# Designing a nanobody against a Methylophaga Hpt domain

Target, an Hpt domain-containing protein from Methylophaga sp.: MEKIMDNKMLFDKAQLLGRVDNDTVLVEQLMSLYIKQLSQMIESLKEALVLEDKRQVLSLAHKIKGSSVTICCQLISQKAAEIENHLINDNFNVAFIKDFISQIEHDARQFSSLLKDN

Starting nanobody, numbered sequentially along the chain: QVQLQESGGGLVQAGGSLRVSCAASGRISPFYAMAWFRQAPGKEREFLAAMSSDGSTTYGDSVRGRFTISRDYAKNSVDLQLDGLRPEDTAVYYCAAILVLGGDIDEDNVAYWGQGTQVTVSS

All structures and binding effects here are computed predictions, and only experiments could confirm them.

## 1. R27L and Y32D

What happens when the binder's CDR1 takes the edits R27L and Y32D?

Result: Predicted affinity is far lower, and the starting design remains the reference. Arg27 forms a salt bridge with the target's Asp21, and Tyr32 hydrogen-bonds to the target's Gln29. Leucine has no charge for the former, and aspartate may be too short for the latter. The mutant cannot be placed reliably on the target, and either edit could be responsible.

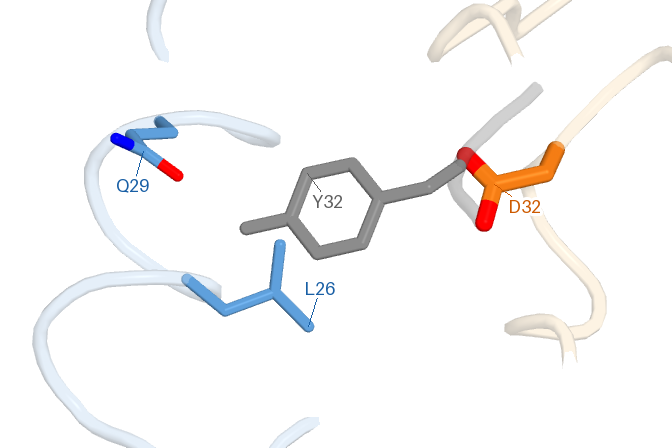
Y32D is shown near Leu26 and Gln29, with the old side chain gray, the new one orange and target residues blue. Dashes in these pictures mark polar contacts in a single prediction; a bond that most other predictions lack is treated as absent in the text.

## 2. L99F and A111H

How does CDR3 respond to the larger side chains of L99F and A111H?

Result: The modelled interface deteriorates sharply, and both edits are dropped. In the reference, Leu99 rests against the target's helical Gln29, Leu30 and Leu33, while Ala111 grazes Gln29. Two rings may crowd this surface, though no dependable pose emerges to show it.

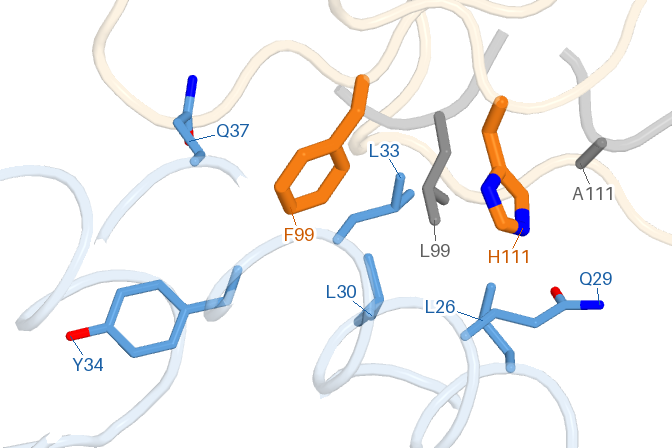
L99F and A111H appear with target Leu26, Gln29, Leu30, Leu33, Tyr34 and Gln37.

## 3. L99V and Y112E

What about L99V and Y112E, also in CDR3?

Result: Predicted affinity is higher, making this mutant the reference. Val99 keeps the target's Gln29 and Leu30 and trades Leu33 for Leu26, suggesting that a compact hydrophobic residue suits the spot. Glu112 gives up tyrosine's faint contact with Gln29. Elsewhere, the binder gains a backbone hydrogen bond from Gln1 to Asp23 and a salt bridge from Asp106 to Lys36, while its Leu101 leaves Ile71. Neither edit can claim the gain alone.

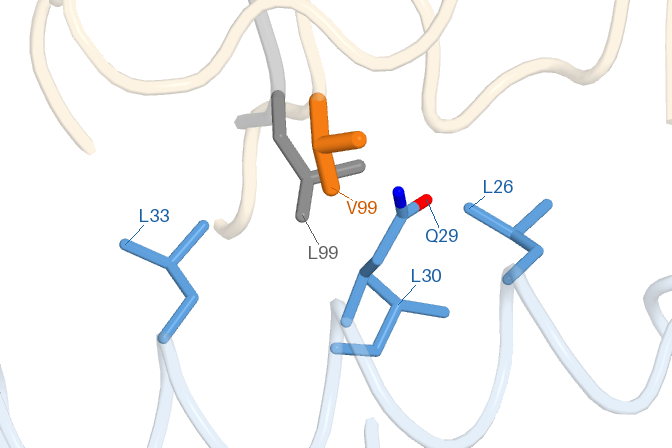
L99V is shown with target Leu26, Gln29, Leu30 and Leu33.

## 4. P30R and I105P

Suppose CDR1 loses a proline through P30R and CDR3 gains one through I105P. What follows?

Result: The modelled interface improves, and both edits enter the reference. Arg30 brushes the target's Thr70, whereas Pro30 had no lasting contact. Position 105 engages the target with neither side chain, and the binder's Asp106 loses its salt bridge to Lys36. These contacts do not explain the gain; altered loop flexibility is one possibility.

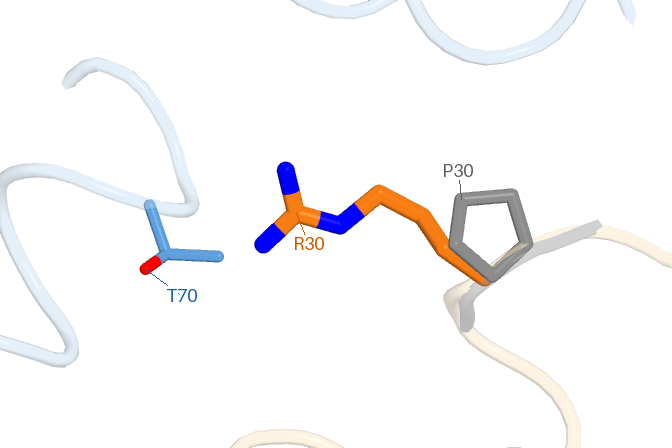
P30R is shown beside target Thr70.

## 5. R30G and L101V

Where do R30G in CDR1 and L101V in CDR3 take the design?

Result: Predicted affinity is much lower, so the reference stands. Leu101 lies against the target's Leu33, Tyr34, Thr70 and Ile71, with a backbone hydrogen bond to Gln37. Val101 keeps that packing and adds Leu30 and Ser67, but the hydrogen bond disappears, as does the one from binder Gln1 to Asp23. Gly30 loses the light touch on Thr70 and may loosen CDR1. Touching more residues need not mean a better fit.

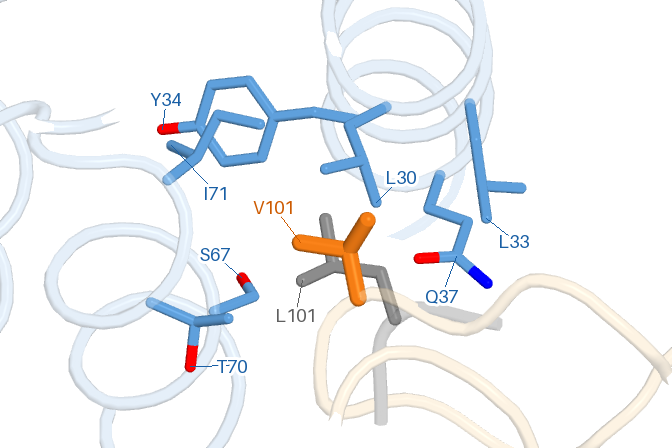
L101V appears among target Leu30, Leu33, Tyr34, Gln37, Ser67, Thr70 and Ile71.

## 6. S29R and L101F

What if the edits are S29R in CDR1 and L101F in CDR3?

Result: The modelled interface deteriorates greatly, and neither edit is kept. Binder Ser29 only skims the target's Val20 and Leu26, an oily setting for a long, charged arginine. Phenylalanine preserves the hydrophobic character of Leu101, but its rigid ring may fit poorly between the target's helices. Both explanations are tentative because the mutant's placement is uncertain.

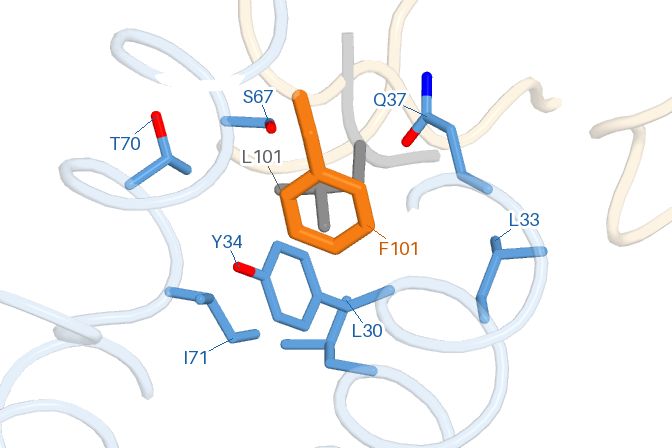
L101F is drawn with target Leu30, Leu33, Tyr34, Gln37, Ser67, Thr70 and Ile71.

## 7. P105V and D108N

How do the CDR3 edits P105V and D108N fare?

Result: Predicted affinity is lower, leaving the reference unchanged. Neither position holds a persistent contact with the target before or after, so contacts offer no explanation. Losing proline's rigidity or aspartate's negative charge might matter indirectly.

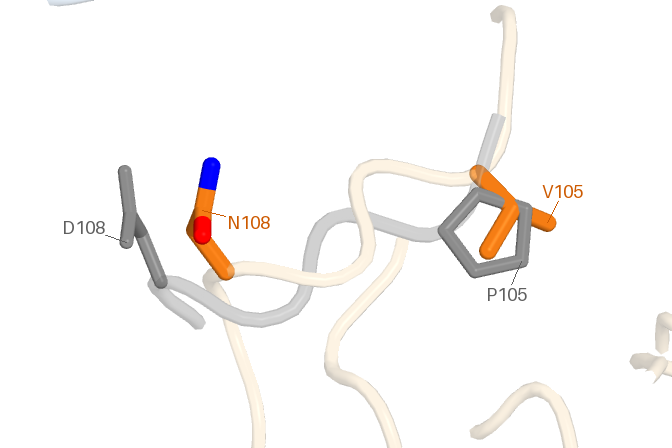
P105V and D108N are shown, with no target residue near enough to draw.

## 8. R30G and F31W

What does R30G do alongside its CDR1 neighbor F31W?

Result: The modelled interface deteriorates, and the pair is set aside. Phe31 nestles among the target's Leu16, Val20, Leu30 and Thr70. The larger Trp31 exchanges Leu16 for Leu26 and keeps the rest, while Gly30 again loses Thr70. Both mutants with R30G fall behind, which casts suspicion on glycine without isolating it.

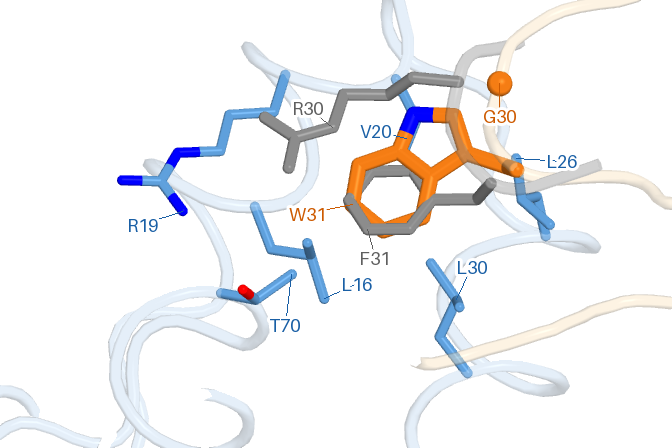
F31W and R30G appear with target Leu16, Arg19, Val20, Leu26, Leu30 and Thr70.

## 9. N109D and E112Y

What comes of N109D and E112Y, which returns the original tyrosine to CDR3?

Result: Predicted affinity is higher, and this mutant becomes the reference. Asn109 only grazed the target's Leu33, but the negative Asp109 forms a salt bridge with Lys36. Tyr112 hydrogen-bonds to Gln29, which Glu112 did not engage. Binder Tyr32 also bonds to Gln29, Phe31 gains Leu26, and Val99 shifts from Leu26 to Leu33, although Gln1 loses its bond to Asp23. The new polar links plausibly help together.

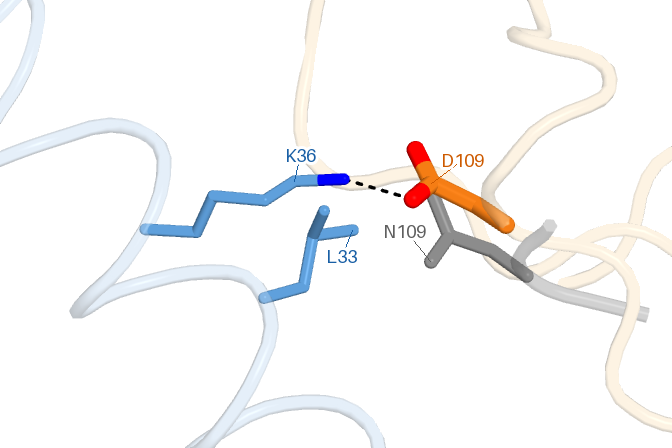
N109D is shown with target Leu33 and Lys36.

## 10. F31A and V99T

What is the effect of F31A in CDR1 with V99T in CDR3?

Result: The modelled interface deteriorates severely, with no trustworthy pose, and the reference stays. Alanine removes the ring that covers the target's Val20, Leu26, Leu30 and Thr70. Threonine resembles valine in shape but would bring a hydroxyl near Leu30 and Leu33. Both edits probably weaken the same hydrophobic core.

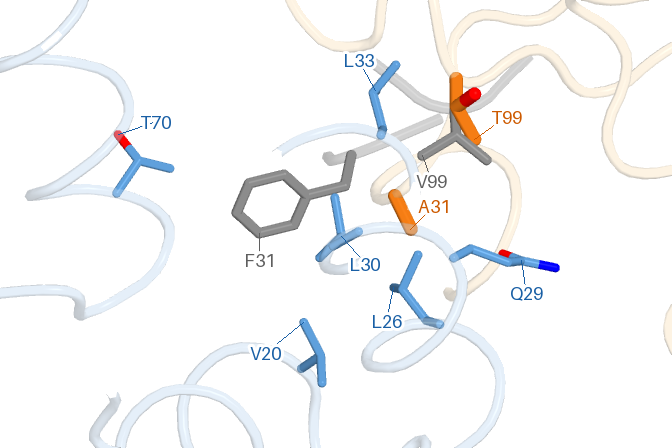
F31A and V99T are overlaid on the reference pose, with target Val20, Leu26, Gln29, Leu30, Leu33 and Thr70.

## 11. Y32D and V99L

How does Y32D in CDR1 behave when paired with V99L in CDR3?

Result: Predicted affinity is far lower, and both edits are discarded. The mutant finds no convincing position on the target. Leu99 lay against Gln29, Leu30 and Leu33 in the starting design, just as Val99 does now, so Y32D is the likelier cause. It removes a ring that leans on the target's Leu26 and a hydroxyl suited to bonding with Gln29.

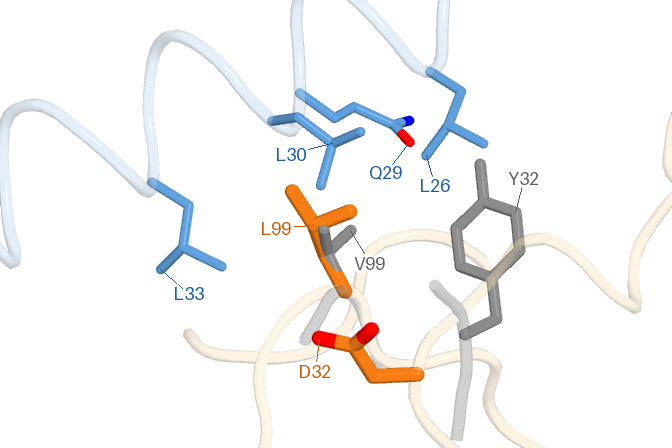
V99L and Y32D are overlaid on the reference pose, with target Leu26, Gln29, Leu30 and Leu33.

## 12. D108E and Y112R

What do D108E and Y112R bring to CDR3?

Result: The modelled interface deteriorates, so the reference holds. The longer Glu108 turns a marginal contact with the target's Lys36 into a salt bridge. However, Arg112 loses tyrosine's hydrogen bond to Gln29, binder Tyr32 loses its own, and Leu26 passes from Phe31 to Val99. The added bridge apparently cannot offset these changes.

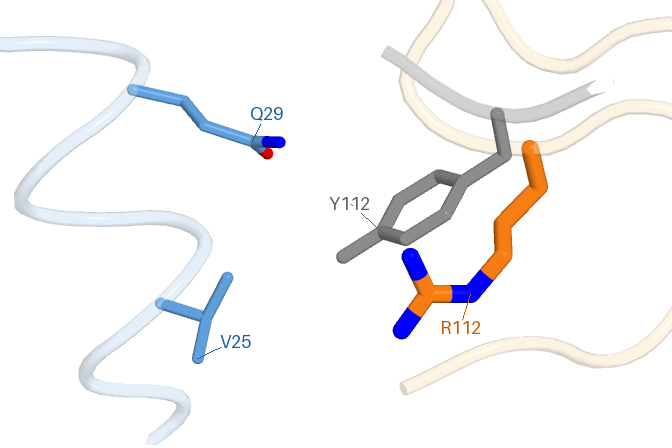
Y112R is shown near target Val25 and Gln29.

## 13. V99H and G102Y

What happens with two new rings in CDR3, from V99H and G102Y?

Result: Predicted affinity is much lower, and neither edit carries forward. The polar His99 hydrogen-bonds to the target's Gln29 and keeps Leu33, but gives up Leu30. Gly102 only brushed Gln37, whereas Tyr102 reaches His62, Lys63, Gly66 and Ser67. Meanwhile, binder Phe31 loses Leu26, Tyr32 loses its bond to Gln29, and Arg30 approaches the like-charged target Arg19. The new contacts seem to come at the core's expense.

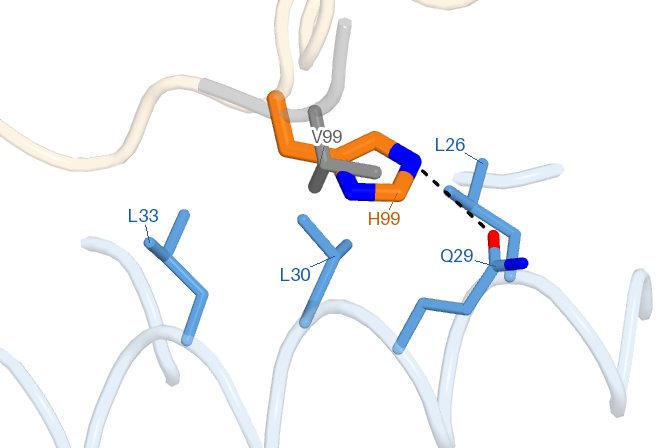
V99H appears with target Leu26, Gln29, Leu30 and Leu33.

## 14. S29F and A111Q

How does the design take to S29F in CDR1 and A111Q in CDR3?

Result: The modelled interface deteriorates markedly, and the reference is retained. Phe29 expands serine's slight contact with the target's Leu26 to include Val20 and Asp21. Gln111 hydrogen-bonds to Gln29, which alanine merely grazed. Yet both binder tyrosines, Tyr32 and Tyr112, lose their bonds to Gln29, and Leu26 passes from Phe31 to Val99 as Phe31 picks up Leu16. The larger residues appear to displace better-placed neighbors.

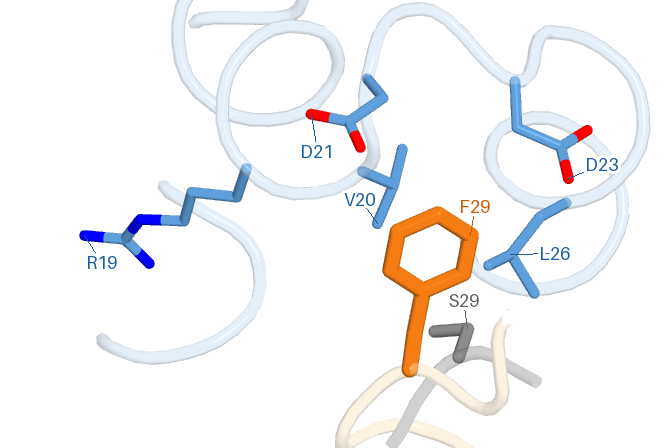
S29F is shown with target Arg19, Val20, Asp21, Asp23 and Leu26.

## 15. Y32V and Y112T

Can smaller residues replace tyrosine through Y32V in CDR1 and Y112T in CDR3?

Result: Predicted affinity is far lower, and the reference is unchanged. Neither Val32 nor Thr112 maintains contact with the target, so the hydrogen bonds to Gln29 vanish, along with Tyr32's packing against Leu26. The binder shifts position, and Phe31 also loses Leu26. Threonine's hydroxyl presumably lacks the reach of tyrosine's.

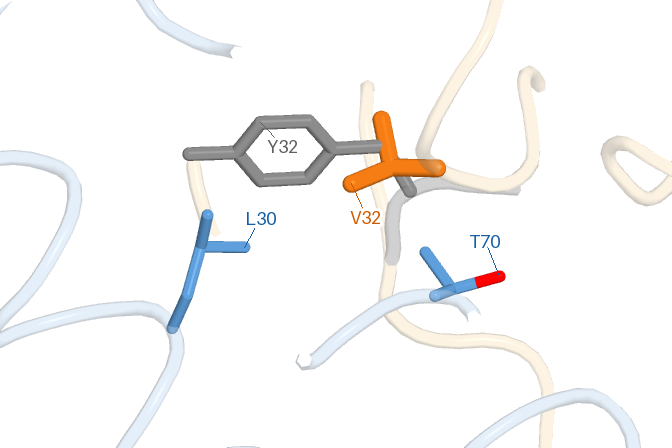
Y32V is shown with the reference binder overlaid on the new pose, near target Leu30 and Thr70.

## What this target wants

The best design is mutant 9, which differs from the start by P30R, L99V, I105P and N109D. Its predicted affinity is far higher, and its interface is modelled with confidence.

Final sequence: QVQLQESGGGLVQAGGSLRVSCAASGRISRFYAMAWFRQAPGKEREFLAAMSSDGSTTYGDSVRGRFTISRDYAKNSVDLQLDGLRPEDTAVYYCAAIVVLGGDPDEDDVAYWGQGTQVTVSS

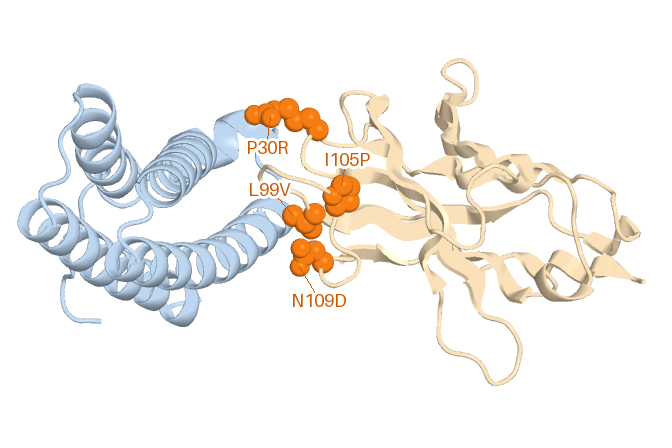
The final complex shows the target in pale blue, the binder in pale orange and the side chains changed from the start as orange spheres.

The predictions favor a hydrophobic core against the target's helices. On the binder, this means aromatic Phe31 over Val20, Leu26, Leu30 and Thr70; compact Val99 against Gln29, Leu30 and Leu33; and aliphatic Leu101 against Leu33, Tyr34, Thr70 and Ile71. Around that core, they favor Tyr32 and Tyr112, long enough to hydrogen-bond to the target's Gln29, and acidic Asp109 opposite Lys36. Binder Arg30 and Pro105 accompany a gain that their contacts do not explain.

The predictions disfavor shortening the tyrosines, resizing binder residues 31 or 101, putting polar or aromatic groups at 99, adding bulk at 29, 102 or 111, and placing glycine at 30. Because every edit comes paired, these preferences are inferences. Across the mutants, new contacts tend not to pay when they disturb the core or the tyrosine bonds to Gln29.